# Fitting a nanobody to a cupin barrel

The target is a bacterial Cupin 2 barrel domain-containing protein, and the sequence shown may be just one domain of it. The binding site combines two stretches of strand with the loops that follow them.

Target sequence: MSSRPIGRAGSALVTFAPGARTVWHTHPAGQTIIVTAGRGWAQREGRPREEILRGDTIVFDAGERHWHGATATTGMSHIAMTESIDGSAVTWLDPVTDTDYRD

Starting nanobody (VHH): EVQLLESGGGLVQPGGSLRLSCAASGFTFSSYLMYWVRQAPGKGPEWVSTILPNGEKTYYADSVKGRFTISRDNSKNTLYLQMNSLRAEDTAVYYCAKADEGVYPNAEDYRGQGTLVTVSS

Predicted starting complex, target first:
Amino acid sequence: MSSRPIGRAGSALVTFAPGARTVWHTHPAGQTIIVTAGRGWAQREGRPREEILRGDTIVFDAGERHWHGATATTGMSHIAMTESIDGSAVTWLDPVTDTDYRD
Amino acid sequence: EVQLLESGGGLVQPGGSLRLSCAASGFTFSSYLMYWVRQAPGKGPEWVSTILPNGEKTYYADSVKGRFTISRDNSKNTLYLQMNSLRAEDTAVYYCAKADEGVYPNAEDYRGQGTLVTVSS
């Protein structure tokens, strides 16, 4: 059996109610999200929170600590595309505080 | 099939304590963030507390900080909420939740019937 993953690219439609967001996290092979509806926020560790809008494509690098979610008042949906390495597609970290979430 | 079964609720006087349990099955429990959410009658769901997959870090809403303690036993696939110094405003149905895609709160995260906590003098 090869150690190479077979068909490990995955995608999902992820939906956020207003105020919902991911925890901080990383992806071993990075993550691409494509915003399909609504308004959201994303933040890379050490950088300001940024607004993400329908039609935006955001690429997070492998190992880059980040979060994304809906704004406080408007829901958001995006496609997520990731790849597993050695059976893992994500490492979950700390929750996003209300202070960080608001900016 | 993911199953989350809450227990331990009941009627308690202000200042009392309860310990809630959540038995989990149908997924690799140790791989997921778990959290508690509560819903008082006529109100929307309120996030209470979150715990990381390995149990090393815990987080609490300001309304419960210092009174509630979330914990997990990954060998028993069980999540706990120790609730101390209970107040009338803690009256709610409490739900155990599994954070899919690391997103919280989402209504789809809690699948059990919940356990009713009533704090009444």

Numbering runs sequentially along each chain, without an antibody scheme. On the target, one stretch leads from Ala12 through Phe16 into a loop spanning Ala17 to Val23, and the other runs from Trp92 to Pro95. All structures and binding effects here are computed predictions, not experimental findings.

Every mutation is in the nanobody. Each mutant is made from and compared with the current lead, the best design so far, which at first is the starting sequence.

## CDR2 and the CDR3 backbone pairing

What is the net effect of mutating tyrosine 59 to phenylalanine and glycine 102 to aspartate? Tyr59, in CDR2, hydrogen-bonds to target Asp94 and rests against it and Pro95. Gly102, in CDR3, shares a backbone hydrogen bond with target Val23.

Result: A large predicted loss in binding. No reliable pose emerges, and either the missing hydroxyl or the new charged side chain could be responsible.

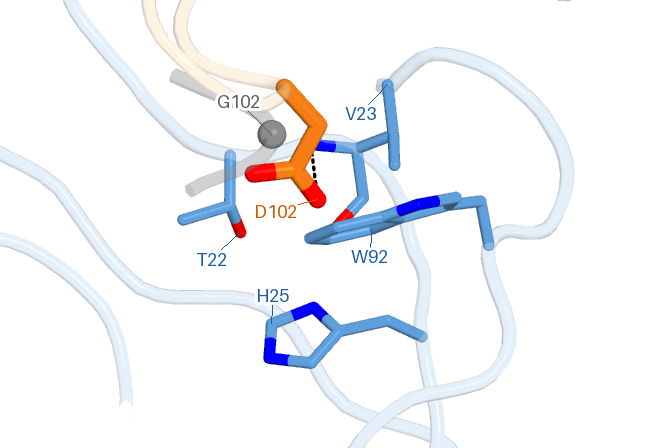
Glycine 102 to aspartate near target Thr22, Val23, His25 and Trp92, with the old residue gray, the new one orange and the target blue. Dashes in these pictures mark polar contacts in a single prediction; the description keeps to bonds found in a majority of the models.

Would proline 105 to histidine make a stronger or a weaker candidate? Pro105 lies against target Ala20.

Result: Stronger, the prediction suggests, and this mutant becomes the current lead. His105 meets target Arg21, as does the binder's Tyr104, while the binder's Asn106 gains contact with target Ala20. Removing proline's rigid ring may let the loop settle more closely.

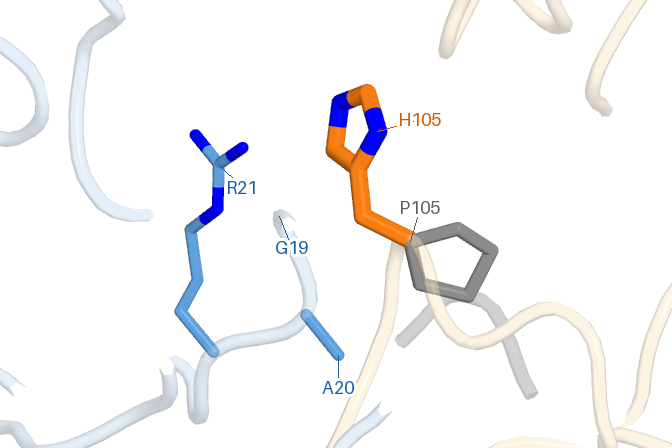
Proline 105 to histidine beside target Gly19, Ala20 and Arg21.

Do valine 103 to isoleucine and histidine 105 to serine compromise recognition? Val103 touches target Phe16, and His105 target Arg21.

Result: Yes, predicted recognition suffers badly. The nanobody cannot be placed with confidence. Crowding at target Phe16 and lost packing at target Arg21 are both plausible causes.

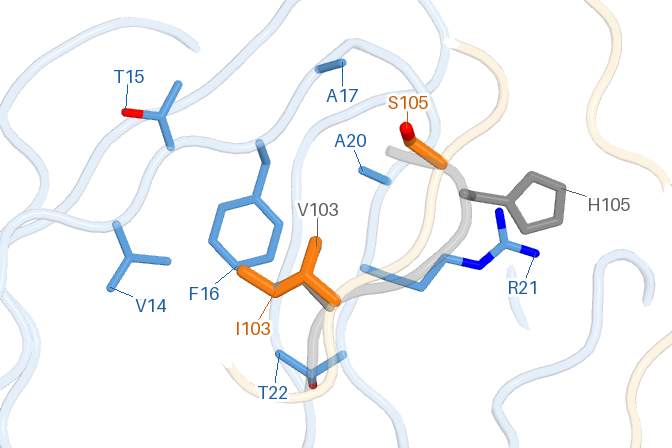
Valine 103 to isoleucine and histidine 105 to serine around target Phe16 and Arg21.

Does glutamate 101 to aspartate raise binding? Glu101 leans on target Val14.

Result: It doesn't; predicted binding is about level, and glutamate stays. Aspartate keeps the same contact, so the extra length appears unnecessary.

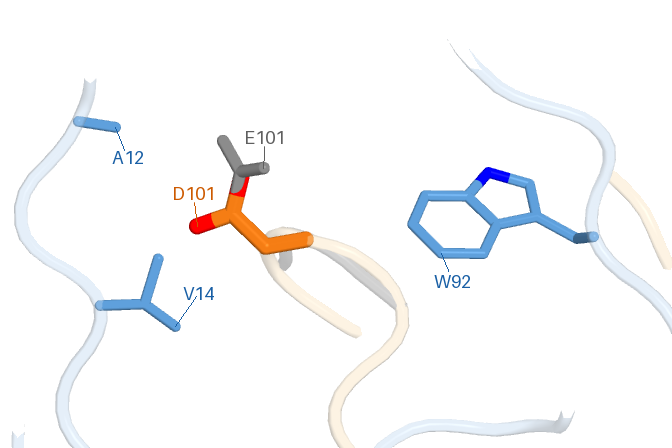
Glutamate 101 to aspartate near target Ala12, Val14 and Trp92.

What is the net effect of tyrosine 104 to glutamine? Tyr104 pairs its backbone with target Arg21, contacts the target's Arg21, Thr22, Val23 and Pro95, and hydrogen-bonds to the backbone of target Val96.

Result: A large predicted gain, and Gln104 joins His105 in the current lead. Glutamine retains only the backbone bond and the packing against target Val23. The ring may have cost more in crowding than its extra contacts repaid.

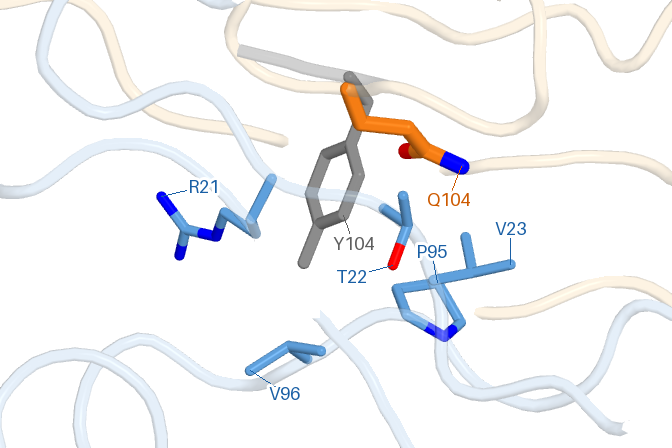
Tyrosine 104 to glutamine among target Arg21, Val23, Pro95 and Val96.

## Around target Pro95 and Val14

Would tyrosine 59 to arginine give a stronger or a weaker candidate? In the current lead, Tyr59 covers target Leu93, Asp94 and Pro95.

Result: Much weaker, by prediction. Arginine forms a salt bridge with target Asp94 and still touches Pro95, but a flexible charged chain probably cannot replace the ring's broad packing.

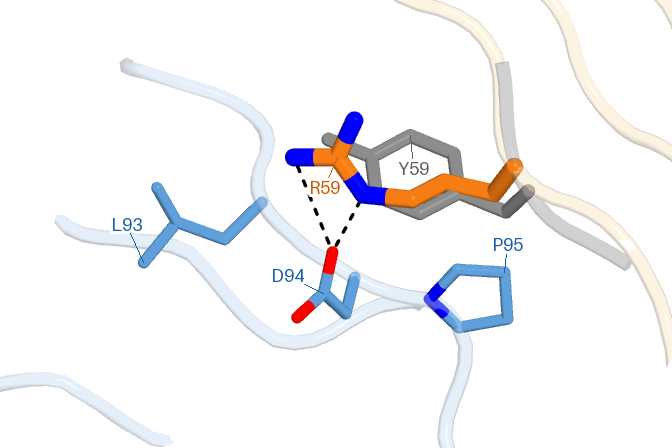
Tyrosine 59 to arginine facing target Leu93, Asp94 and Pro95.

Does glutamate 101 to isoleucine compromise recognition? Glu101 sits against target Val14.

Result: Yes, modelled recognition falls sharply. There is no dependable pose. Although the target's valine is hydrophobic, a branched nonpolar residue may disturb the shape or solvation of CDR3.

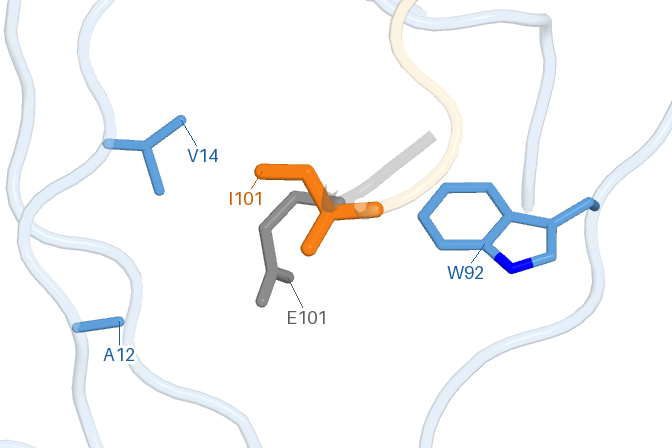
Glutamate 101 to isoleucine near target Ala12, Val14 and Trp92.

Does glutamine 104 to tryptophan raise binding? Gln104 bonds to the backbone of target Arg21 and touches target Val23.

Result: It doesn't; it greatly lowers predicted binding. Tryptophan keeps the backbone bond, adds a hydrogen bond to the backbone of target Thr22, and spreads over target Arg21 to Val23, Pro95 and Val96. The binder's Tyr59 also regains its bond to target Asp94. As with tyrosine, aromatic bulk seems to fit poorly despite abundant contact.

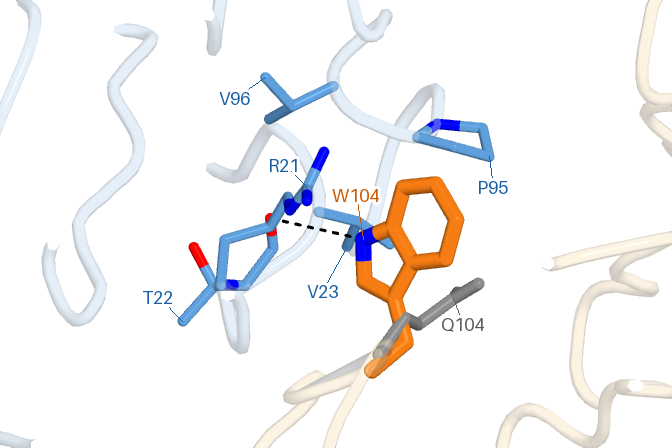
Glutamine 104 to tryptophan among target Arg21, Thr22, Val23 and Pro95.

What is the net effect of threonine 50 to phenylalanine with asparagine 106 to leucine? Thr50, in CDR2, touches target Pro95. Asn106 hydrogen-bonds to the target backbone at Thr15 and Ala17 and rests on target Ala20.

Result: A large computed loss in binding, with no trustworthy pose. Leucine cannot make the amide's hydrogen bonds, and phenylalanine may be too big, but their effects cannot be separated.

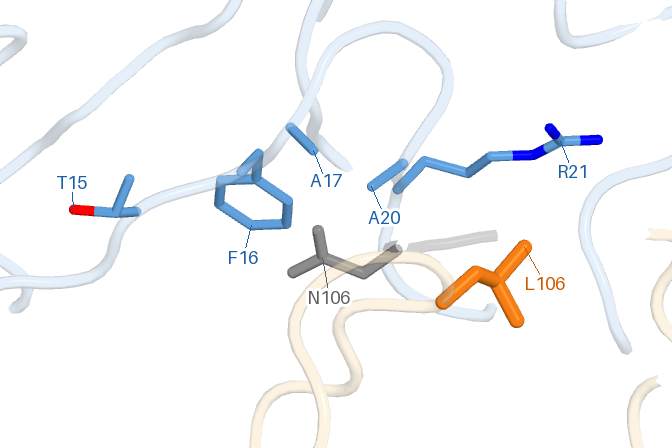
Asparagine 106 to leucine beside target Thr15, Ala17 and Ala20.

## CDR3 along the target's strand and loop

Would glutamate 101 to serine make a stronger or a weaker candidate? The glutamate's partner is still target Val14.

Result: Neither; the two are predicted to be about equivalent, and the current lead stands. Serine also reaches that valine, suggesting that negative charge is dispensable here.

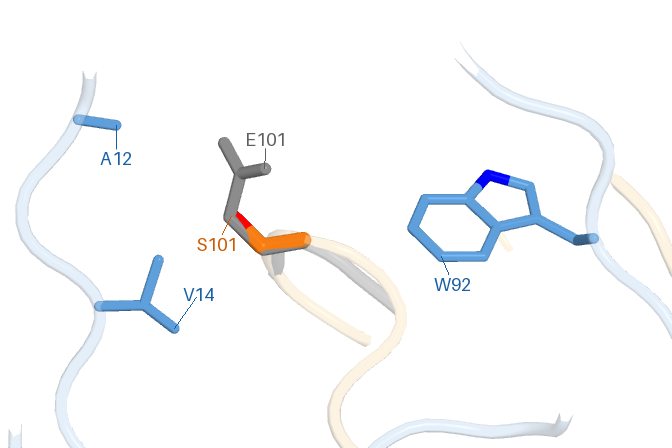
Glutamate 101 to serine near target Ala12, Val14 and Trp92.

Do glutamate 101 to proline and histidine 105 to valine compromise recognition? The original residues contact target Val14 and Arg21, respectively.

Result: Yes, severely in the prediction. No convincing complex forms. Proline may distort the loop, and valine may be a poor substitute for histidine's flat ring.

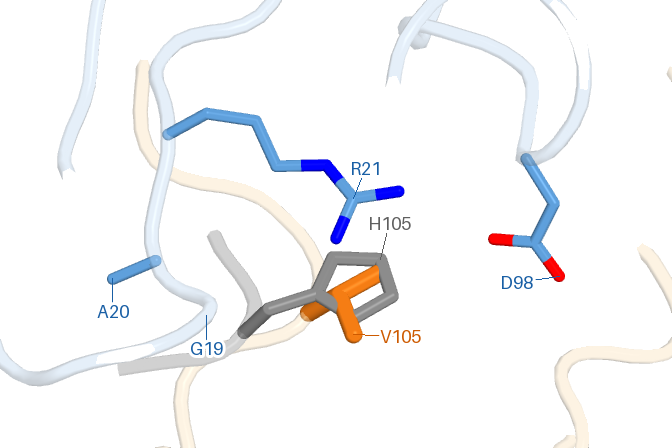
Histidine 105 to valine near target Gly19, Ala20 and Arg21.

Does combining glycine 102 to tyrosine with asparagine 106 to methionine raise binding? Both original residues bond to the target backbone, Gly102 at Val23 and Asn106 at Thr15 and Ala17.

Result: It doesn't; expected binding drops steeply. The pose is uncertain, and either added bulk at 102 or the lost amide at 106 could account for it.

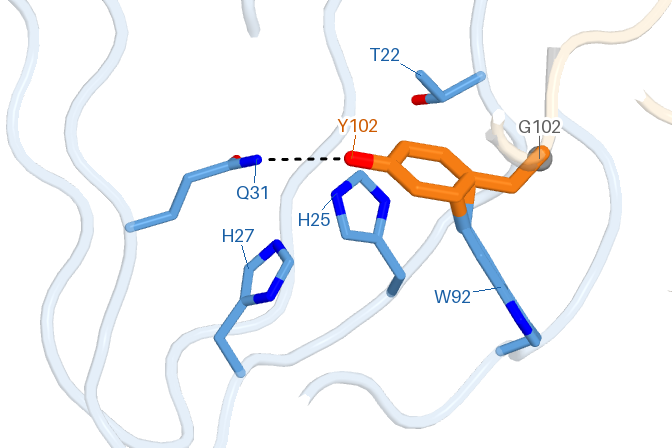
Glycine 102 to tyrosine near target Thr22, His25, His27 and Trp92.

What is the net effect of glycine 55 to aspartate with glutamine 104 to isoleucine? Gly55, in CDR2, has no lasting target contact, while Gln104 pairs with the backbone of target Arg21 and touches target Val23.

Result: A predicted gain, and both mutations enter the current lead. Ile104 keeps those contacts and adds target Pro95, though the binder's Leu33 loses touch with target Trp92. Asp55 makes no consistent contact. A compact hydrophobic side chain plausibly suits the target's valine and proline, but neither mutation is tested alone.

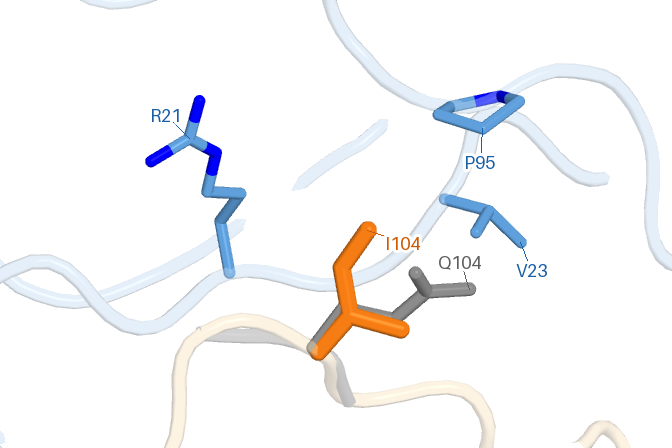
Glutamine 104 to isoleucine among target Arg21, Val23 and Pro95.

Would asparagine 106 to phenylalanine give a stronger or a weaker candidate? Asn106 bridges the target backbone at Thr15 and Ala17 and touches target Ala20.

Result: Far weaker, as modelled. Phenylalanine loses those bonds and lies against target Arg21, while the binder's His105 shifts from that arginine to target Ala20. The binder's Tyr59 picks up target Leu93. The amide probably anchors this end of CDR3.

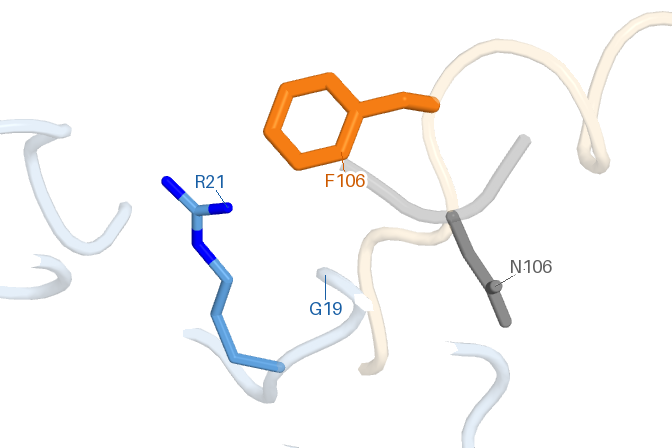
Asparagine 106 to phenylalanine near target Gly19 and Arg21, with the old binder laid onto the new pose.

Do glutamate 101 to tyrosine and glycine 102 to glutamine compromise recognition? Glu101 touches target Val14, and Gly102 pairs with the backbone of target Val23.

Result: Yes, predicted recognition is heavily compromised. No reliable pose is available to explain it, though both mutations add bulk where room may be scarce.

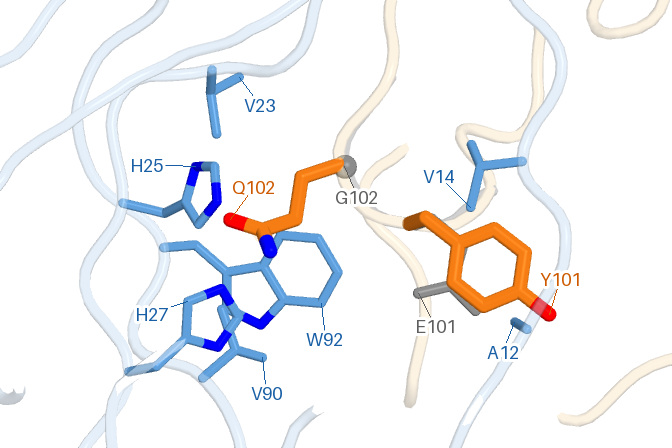
Glutamate 101 to tyrosine and glycine 102 to glutamine near target Val14, Val23 and Trp92.

Does glycine 102 to proline raise binding? Gly102 meets target Val23 through a backbone hydrogen bond.

Result: It doesn't; computed binding is far lower, and the pose is unresolved. Proline lacks a backbone NH and restricts the chain. Since every mutant replacing this glycine fares badly, the pairing may depend on its small size and flexibility.

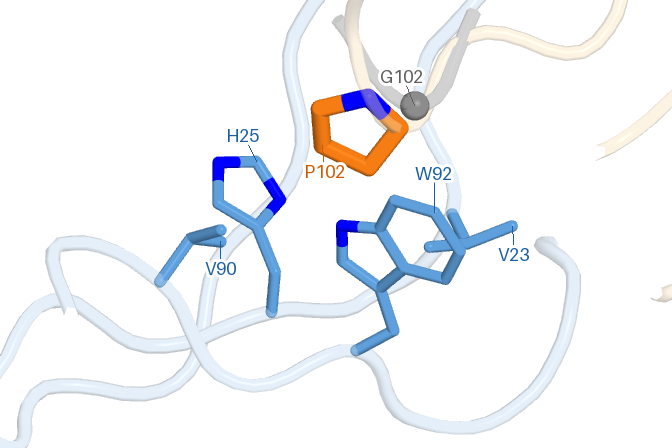
Glycine 102 to proline near target Val23, His25 and Trp92.

## Side chains facing target Arg21 and Pro95

What is the net effect of histidine 105 to isoleucine? His105 rests against target Arg21.

Result: A net loss in predicted binding. Isoleucine touches the same residue, so contacts alone do not explain it. A flat, polar ring may simply suit arginine better.

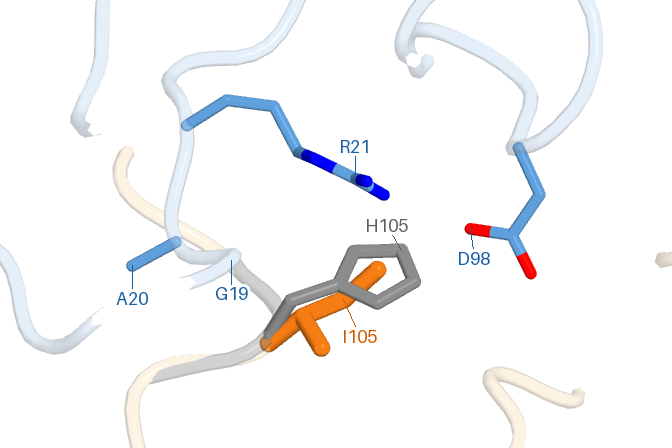
Histidine 105 to isoleucine near target Gly19, Ala20 and Arg21.

Would tyrosine 59 to methionine make a stronger or a weaker candidate? Tyr59 now lies across target Asp94 and Pro95.

Result: Much weaker, the model suggests. Methionine only grazes target Leu93, Asp94 and Pro95, although the binder's Leu33 recovers target Trp92. Again, a flexible chain seems unable to stand in for the ring.

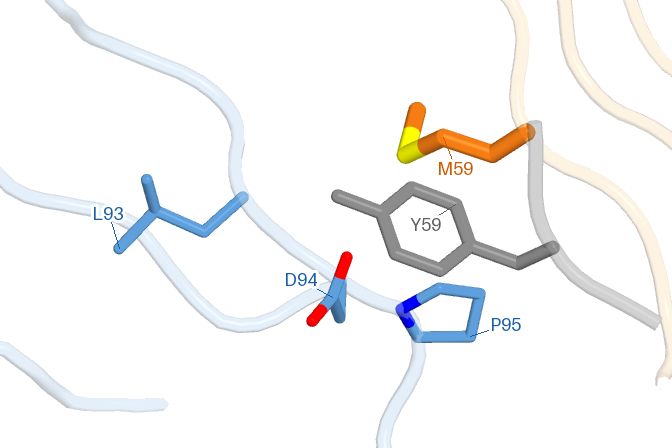
Tyrosine 59 to methionine facing target Leu93, Asp94 and Pro95.

Does isoleucine 104 to phenylalanine compromise recognition? Ile104 bonds to the backbone of target Arg21 and nestles against target Val23 and Pro95.

Result: Yes, predicted recognition is far poorer. Phenylalanine preserves these contacts and adds packing with target Arg21 and Thr22. Like tyrosine and tryptophan, it may strain the loop's fit.

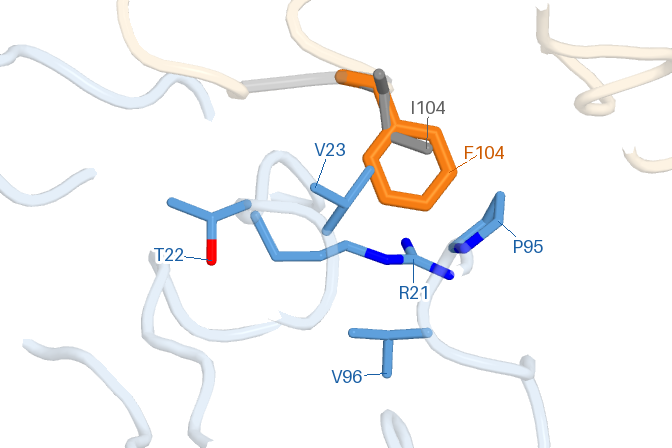
Isoleucine 104 to phenylalanine among target Arg21, Thr22, Val23 and Pro95.

## The whole interface

The best design in the series carries glycine 55 to aspartate, tyrosine 104 to isoleucine and proline 105 to histidine. Its predicted binding is far better than that of the start, and its interface is modelled with confidence.

Final nanobody: EVQLLESGGGLVQPGGSLRLSCAASGFTFSSYLMYWVRQAPGKGPEWVSTILPNDEKTYYADSVKGRFTISRDNSKNTLYLQMNSLRAEDTAVYYCAKADEGVIHNAEDYRGQGTLVTVSS

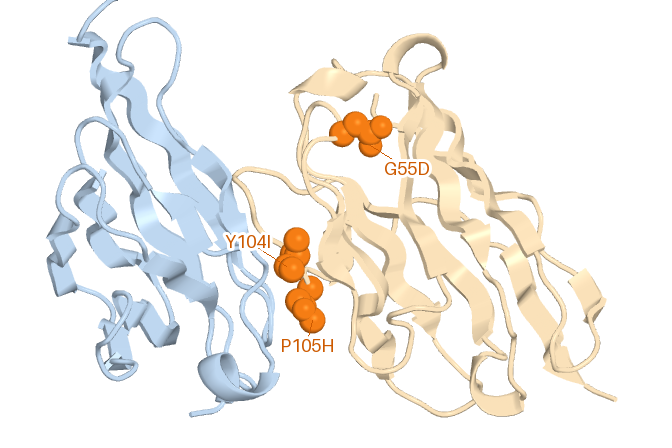
The final complex, with the target pale blue, the binder pale orange and side chains that differ from the start as orange spheres.

For this target, the predictions favor a CDR3 that hydrogen-bonds to the target backbone: Gly102 to target Val23, residue 104 to target Arg21, and Asn106 to target Thr15 and Ala17. They prefer a nonaromatic side chain at 104, with isoleucine ranking highest in the company of Asp55, and histidine at 105 against target Arg21. Val103 covers target Phe16, though it is never varied alone, and position 101 accepts polar glutamate, aspartate or serine. In CDR2, they favor keeping the Tyr59 ring over target Asp94 and Pro95.

The same predictions argue against aromatic rings at 104, isoleucine at 101 or 105, flexible chains at 59, and giving up Gly102 or the Asn106 amide. An added salt bridge or a wider contact patch does not by itself improve predicted binding here.